Scientist: The target is a bacterial methylated-DNA--protein-cysteine methyltransferase: MKPTTHRVKATVLSPLGPLLLAATPSGLSGVWFMDQRHLPAEREVQDWTPVRDNAILNTAADQLTAFFAHRLNRFDLPLDLSAGTAFQSSVWRALLDIPFGQTRSYGELARAIGKPAAVRAVGAAIGRNPLGIVVPCHRVIGAQGALTGYAGGLDRKAALLRLEGALIDKAHQSQGQTTSTGHPAAQPLPAH

The starting nanobody, numbered sequentially along its chain, is: QVQLQESGGGLVQPGGSLRLSCAASGRIDSDYFMSWFRQAPGKEREFVATAQWSSGSTFYADSVQGRFTVSRDNAKNTVYLQMNSLKPEDTAVYYCAIGLLFRPIDSAAYWGQGTQVTVSS

In silico complex, binder last:
């Protein structure tokens, strides 16, 4: 008999595009951009219960609103990371230790979980992060400052890093300074 | 309290264009999205496109991407939907709505009364 975990869902709007939010009784279990890579399977999502009012999703909505308004630097709500493997969960929990406005390399993260030889596997686990924004995989960049990848697209990764004042380029690193002005970049309206 | 008035609907041949307008009375806060929804006969209301009021950021449903464009005029408190390359399946009542960020998309705080778009030969 398969265990049943009740998941609720809601589609919401964000400054970076529509999101699918999901929760279990244990906490927030999903934040996905609707057009990102590595979305949960459609047949799985069909079984989740749509809600208009849920305590966990409401808390996430309040904190996401505050985050994009520059009024919140740290998410503080229950997270349910139990759908991942033990390795994935260890990577995702290590991401939570990267402070707002800072970045880490993939190698630094591999060392932080005690697996310095597992850089490629760490990158794969980061790409499968089920809680975009809230579990801050956007804060992991290449050793030379390259953004490299993001399941939601590099434009969104850059926007999140700019919001946090953490978008660093080679000129800023050679000067030893970081850009301190973080605020979400508005996407321009499409031409025509 | 905000009131929304859509206009610009009508009858058009396939391949044609229409421009919808949605004028808002009252203050629109920076946290609001102005969105377009549509409802065809016998179907549930579906999301079409949105613009964030403060930033002008836009997002589109896959079915209209590349054919529809949202824009805004903050001085007139108005959002526009330019619909090009119209198809019979675009036939619907089009609604303007105002909702809050990060709240369920179908829980908009304010809805307009709708404007009919009919695409038929």
């Amino acid at each position: 008999m398969k265990p049943t975990t009740h998941r609720v869902k809601a589609t919401v709007l964000s400054p970076l595009g529509p999101l699918l939010l999901a929760a279990t009784p244990s906490g927030l279990s999903g934040v996905w951009f609707m057009d990102q890579r590595h979305l949960p399977a459609e047949r799985e999502v069909q079984d989740w219960t749509p809600v208009r009012d849920n305590a966990i999703l409401n808390t996430a909505a309040d904190q996401l609103t505050a985050f994009f308004a520059h009024r919140l630097n740290r998410f503080d709500l229950p997270l349910d990371l139990s759908a991942g493997t033990a390795f994935q969960s260890s990577v995702w929990r290590a991401l939570l230790d990267i402070p707002f406005g800072q970045t880490r390399s993939y190698g630094e993260l591999a060392r932080a979980i005690g697996k310095p030889a597992a850089v490629r596997a760490v990158g794969a686990a980061i790409g499968r992060n089920p809680l975009g924004i809230v579990v801050p995989c956007h804060r992991v960049i290449g050793a030379q400052g390259a953004l490299t990848g993001y399941a939601g697209g590099l434009d969104r990764k850059a926007a999140l890093l700019r919001l946090e004042g953490a978008l660093i380029d080679k000129a800023h690193q050679s000067q030893g300074q970081t850009t301190s002005t973080g605020h979400p970049a508005a996407q321009p309206l499409p031409a025509h | 309290q905000v009131q929304l008035q859509e206009s610009g609907g009508g009858l058009v041949q396939p391949g044609g264009s229409l421009r919808l307008s949605c004028a808002a009375s009252g203050r629109i806060d920076s946290d609001y999205f102005m969105s377009w929804f549509r409802q065809a006969p016998g179907k549930e209301r579906e999301f079409v496109a949105t613009a964030q009021w403060s930033s002008g950021s836009t997002f589109y449903a896959d079915s209209v991407q590349g054919r529809f464009t949202v824009s805004r005029d903050n001085a007139k408190n108005t959002v526009y939907l330019q619909m090009n390359s119209l198809k019979p399946e675009d036939t619907a009542v089009y609604y303007c709505a105002i909702g809050l960020l990060f709240r369920p998309i179908d829980s908009a705080a304010y809805w307009g009364q709708g404007t009919q778009v009919t695409v038929s030969s």

Colleague: Every structure and outcome here comes from a model's predictions, and none from experiment.

Scientist: In the binder's CDR3, Phe102 makes a backbone hydrogen bond with target Leu13 and packs against Ser14, Pro15, Leu19, Ala61, Leu64, Thr65 and Phe68. After Phe102→Tyr, is predicted binding more or less avid?

Colleague: Far less avid, it seems, with no reliable pose. This largely nonpolar pocket may have neither room nor a partner for the added hydroxyl.

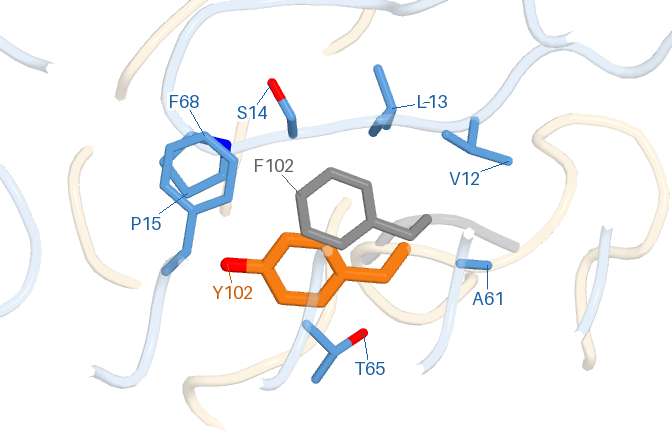
Phe102→Tyr beside target Leu13, Ala61 and Phe68, with the old side chain gray, the new one orange and target residues blue. The close-ups each come from a single predicted structure, whose polar contacts are dashed; a bond that most other predictions lack is treated as absent in the text.

Scientist: Phe59 in CDR2 rests on target Pro18. Where does Phe59→Gly land relative to the current lead, still the starting design?

Colleague: Far below it in the predictions, without a convincing placement. Glycine probably strips away useful nonpolar cover and may loosen the binder's strand.

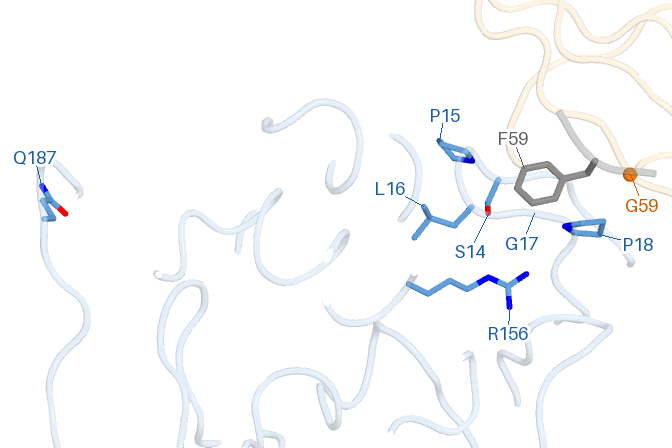
Phe59→Gly near target Leu16, Pro18 and Arg156.

Scientist: Back to the pocket around Phe102. Good or bad for binding: Phe102→Leu?

Colleague: Bad, by prediction. Leucine keeps the backbone bond and touches target Ser14, Leu64 and Thr65, but loses Pro15, Leu19, Ala61 and Phe68. The binder shifts too, so the cost may involve the new pose as well as the pocket.

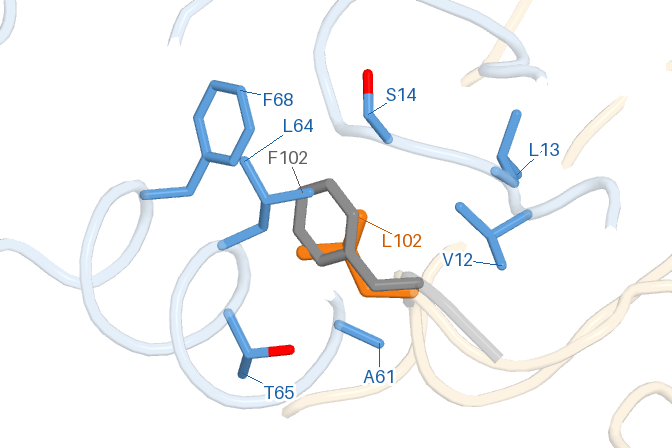
Phe102→Leu near target Ser14, Leu64 and Thr65.

Scientist: Ile105 in CDR3 bonds backbone to backbone with target Thr11 and lies against Thr11 and Leu13. Does Ile105→Lys raise or lower avidity?

Colleague: The model expects a steep drop and finds no trustworthy pose. A branched, nonpolar residue likely suits this strand pairing better than a flexible, charged one.

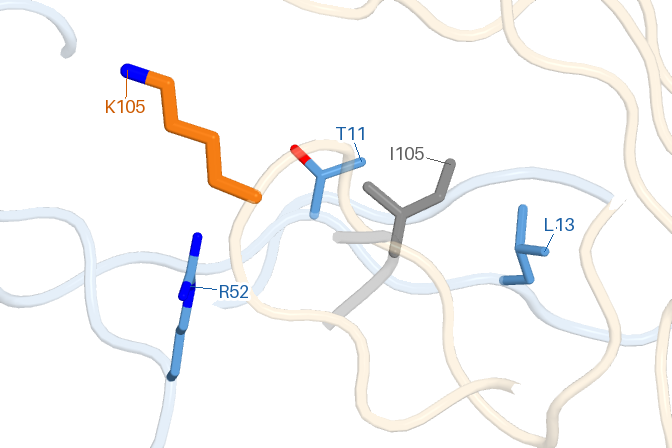
Ile105→Lys overlaid on the lead's pose, near target Thr11 and Leu13.

Scientist: Gln52 in CDR2 only grazes target Pro15. Where does Gln52→Phe land?

Colleague: Below the current lead, as modelled. The ring reaches target Ser14, but that contact doesn't explain the decline.

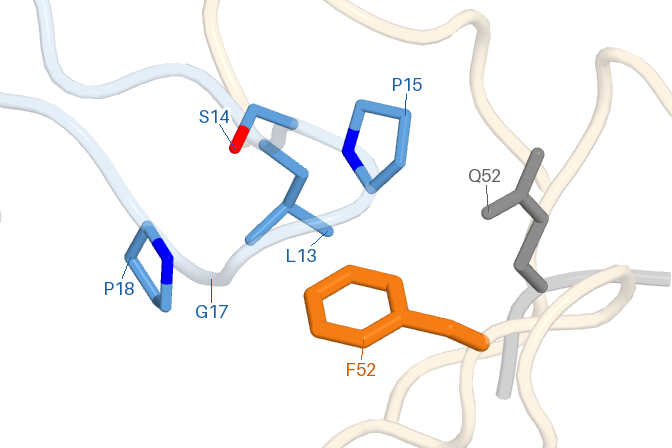
Gln52→Phe near target Ser14 and Pro15.

Scientist: Thr50, also in CDR2, touches target Leu13. Is Thr50→Tyr good or bad?

Colleague: Neither, the predictions say. Tyrosine keeps Leu13 and hydrogen-bonds to the target's Ser14 backbone, while binder Phe47 gains Pro18. However, binder Arg103 leaves Ala61 and Asp106 loses its salt bridge to Arg52, so gains and losses may cancel.

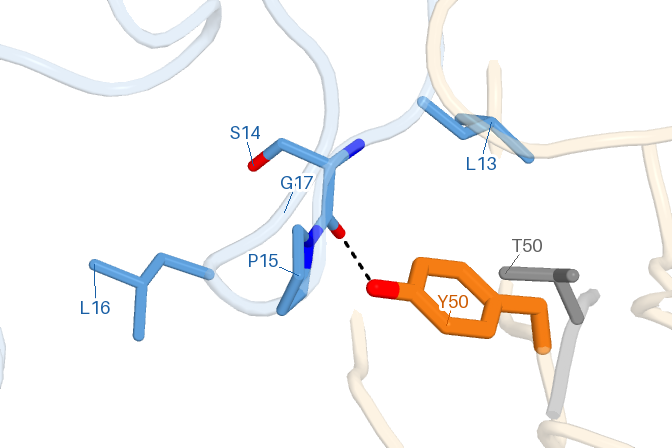
Thr50→Tyr beside target Leu13 and Ser14.

Scientist: After Phe102→Gly, which takes the side chain out of that pocket altogether, is binding more or less avid?

Colleague: Apparently neither; predicted binding looks unchanged. The backbone bond to Leu13 survives and the pose shifts: binder Arg103 also bonds to that backbone, giving up its salt bridge, and Ile105 reaches target Pro18. Glycine's flexibility may allow a compensating arrangement unavailable to leucine or tyrosine.

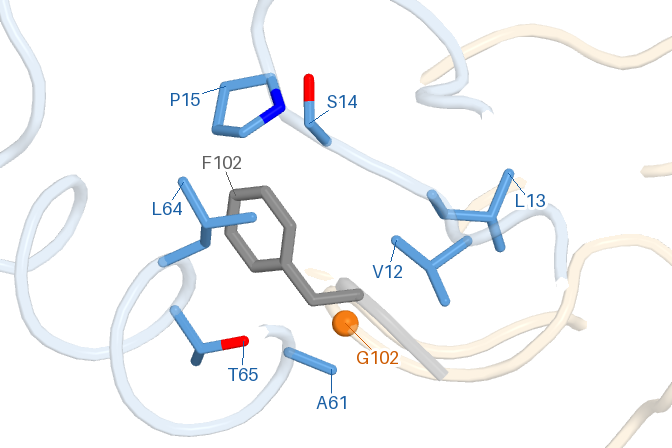
Phe102→Gly near target Leu13, Ala61 and Leu64.

Scientist: In the current lead, that Arg103 touches target Ala61 and forms a salt bridge with target Asp62. Where does Arg103→Asn fall?

Colleague: Far below in the predictions, with no dependable pose. Short, neutral asparagine cannot make the salt bridge, which may matter in this arrangement, although the previous variant manages without it.

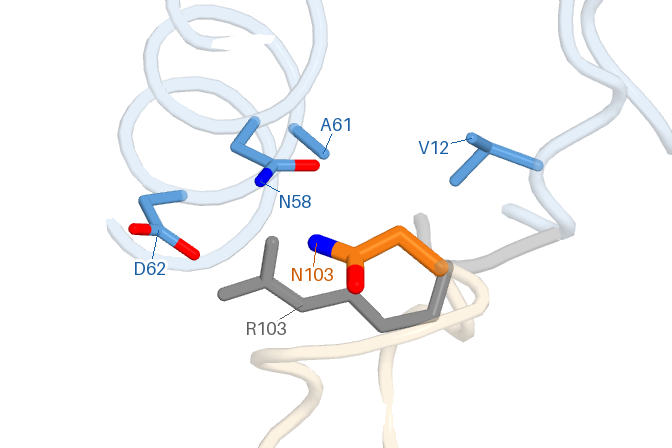
Arg103→Asn near target Ala61 and Asp62.

Scientist: Next along CDR3, Pro104 sits against target Ala10 and Arg52. Good or bad: Pro104→Thr?

Colleague: Very bad, computationally; the model cannot settle on a complex. Threonine perhaps gives up proline's rigidity without adding enough contact in return.

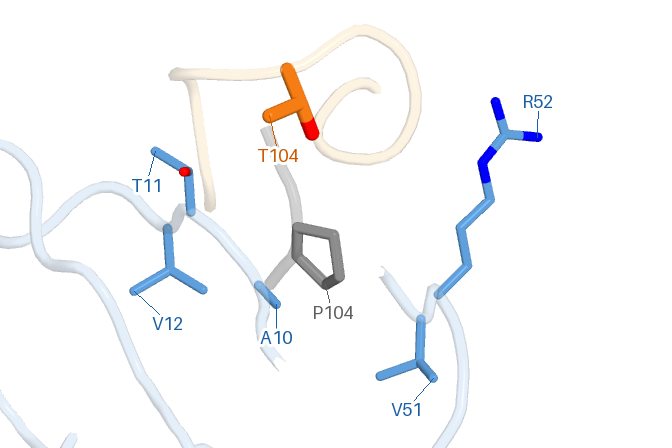
Pro104→Thr overlaid on the lead's pose, near target Ala10 and Arg52.

Scientist: What does Ile105→Arg do to avidity, at the contact with target Thr11 and Leu13?

Colleague: It falls sharply in the predictions, again with no credible pose. As with lysine, a long, positive side chain seems ill suited to covering Leu13.

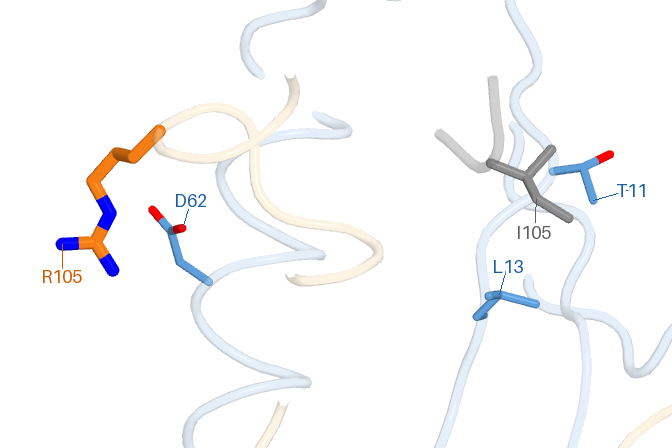
Ile105→Arg overlaid on the lead's pose, near target Thr11 and Leu13.

Scientist: Where does Pro104→Tyr land, replacing the proline against target Ala10 and Arg52?

Colleague: Above the current lead, by prediction, and it takes over. Tyrosine keeps both contacts, adds Val12 and hydrogen-bonds to Asn58, including its backbone. That reach, which threonine lacks, plausibly explains the gain. The pose also shifts: binder Phe47 settles on target Gly17 and Pro18, while Thr50 leaves Leu13 and Phe59 leaves Pro18.

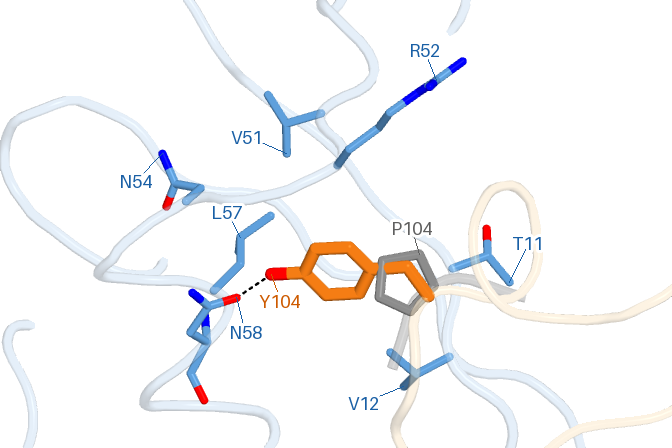
Pro104→Tyr among target Val12, Arg52 and Asn58.

Scientist: With Tyr104 in place, Leu101 in CDR3 covers target Leu13, Ser14 and Pro15. Is Leu101→Gly good or bad?

Colleague: Very bad, the model suggests, and no placement is convincing. Removing the side chain probably uncovers this patch and slackens the binder's loop.

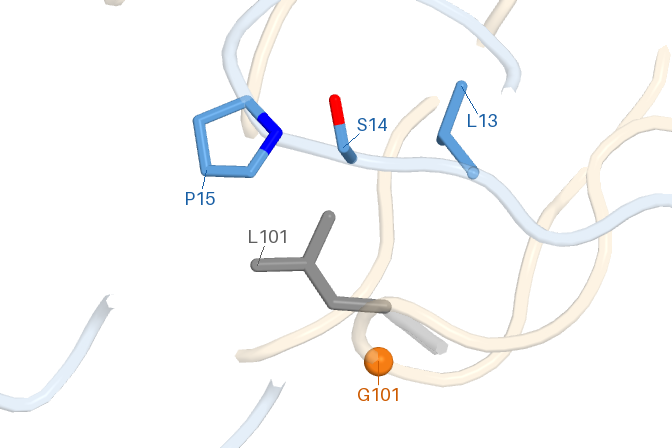
Leu101→Gly overlaid on the lead's pose, near target Leu13, Ser14 and Pro15.

Scientist: Ser35 in CDR1 hardly reaches target Leu13. After Ser35→Tyr, is binding more or less avid?

Colleague: More avid, as predicted, so this becomes the current lead, carrying Tyr104 too. The ring lies against target Leu13, Gly17 and Pro18, and the residue hydrogen-bonds to the Ser14 backbone. It likely fills space that serine leaves empty. Meanwhile binder Phe33 loses Leu13 and Phe59 gains Asp155.

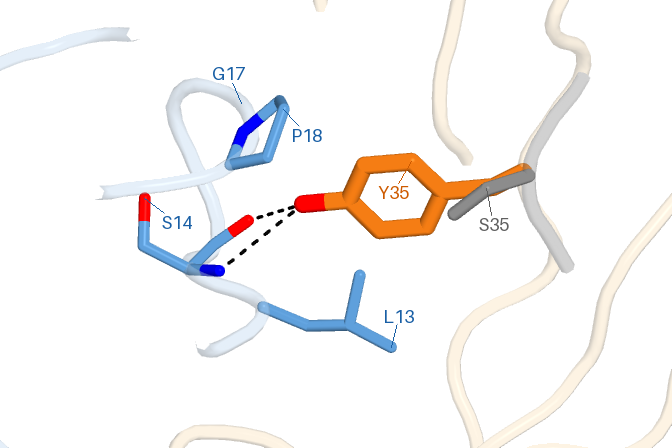
Ser35→Tyr beside target Leu13, Ser14, Gly17 and Pro18.

Scientist: Binder Gln52 now has no lasting contact with the target. Where does Gln52→Phe land in this setting?

Colleague: Far below the current lead in the predictions. Phenylalanine finds no stable partner either, and binder Tyr35 loses Gly17 and Pro18. The ring may disturb the binder's neighboring side chains, though that is uncertain.

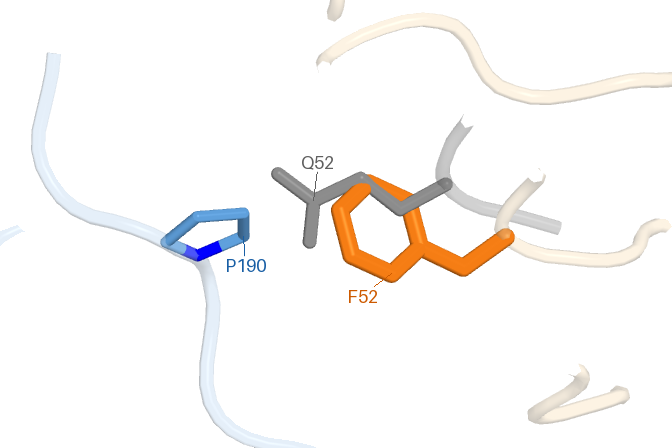
Gln52→Phe with target Pro190.

Scientist: Asp106 in CDR3 originally paired with target Arg52 but now touches nothing consistently. Good or bad: Asp106→Gly?

Colleague: Bad, according to the model. Glycine makes no lasting contact either, so contacts offer no explanation. Extra loop flexibility is one possibility.

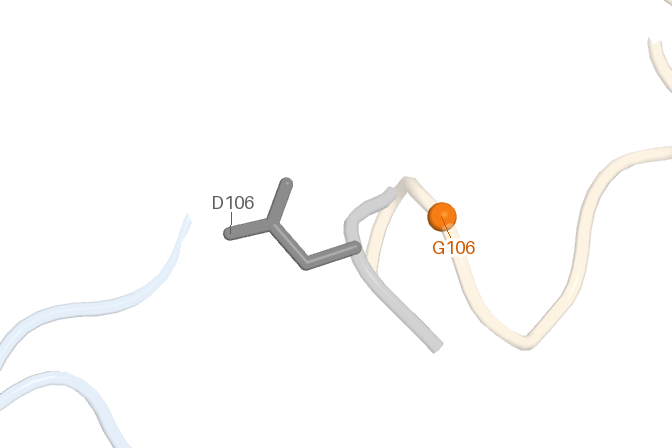
Asp106→Gly, with no target residue close enough to be drawn.

Scientist: Its neighbor Ser107 rests against target Arg52. Does Ser107→Asp make binding more or less avid?

Colleague: Apparently neither; predicted binding is about the same, so serine stays. Aspartate forms a salt bridge with Arg52, but binder Tyr35 loses Pro18. That loss, or the cost of shedding water from the charges, may offset the new pairing.

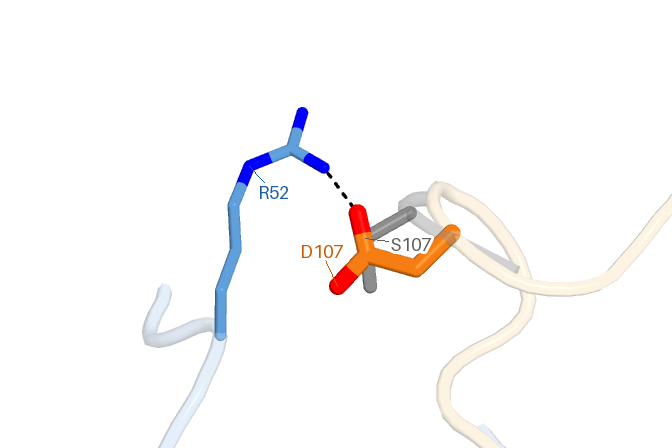
Ser107→Asp beside target Arg52.

Scientist: Which design is best overall?

Colleague: The one carrying Pro104→Tyr and Ser35→Tyr, predicted to be far better than the start, with a confidently modelled interface: QVQLQESGGGLVQPGGSLRLSCAASGRIDSDYFMYWFRQAPGKEREFVATAQWSSGSTFYADSVQGRFTVSRDNAKNTVYLQMNSLKPEDTAVYYCAIGLLFRYIDSAAYWGQGTQVTVSS

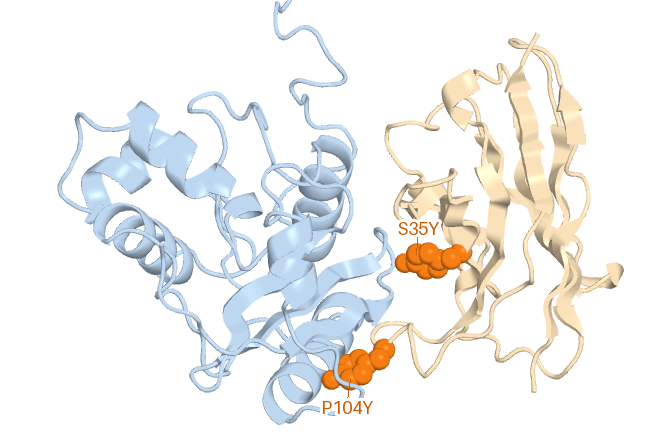
The final complex, with the target pale blue, the binder pale orange, and Tyr35 and Tyr104 as orange spheres.

Scientist: So what does this target want from a binder?

Colleague: The predictions favor covering the target's stretch from Ala10 to Pro18, with CDR3 backbone bonds to Thr11 and Leu13. On the binder, they favor nonpolar Leu101 and Ile105 around target Leu13, and Phe102 in the adjoining pocket, although glycine is tolerated there in the starting design. Tyrosines at 35 and 104 combine packing with hydrogen bonds, to target Ser14 and Asn58 respectively. Phe59, Arg103 and Asp106 look worth keeping.

The predictions argue against positive charge at binder position 105, tyrosine or leucine at 102, threonine at 104, asparagine at 103, phenylalanine at 52, and glycine at 59, 101 or 106. An added hydrogen bond or salt bridge, as at 50 or 107, may bring no net gain when other contacts give way.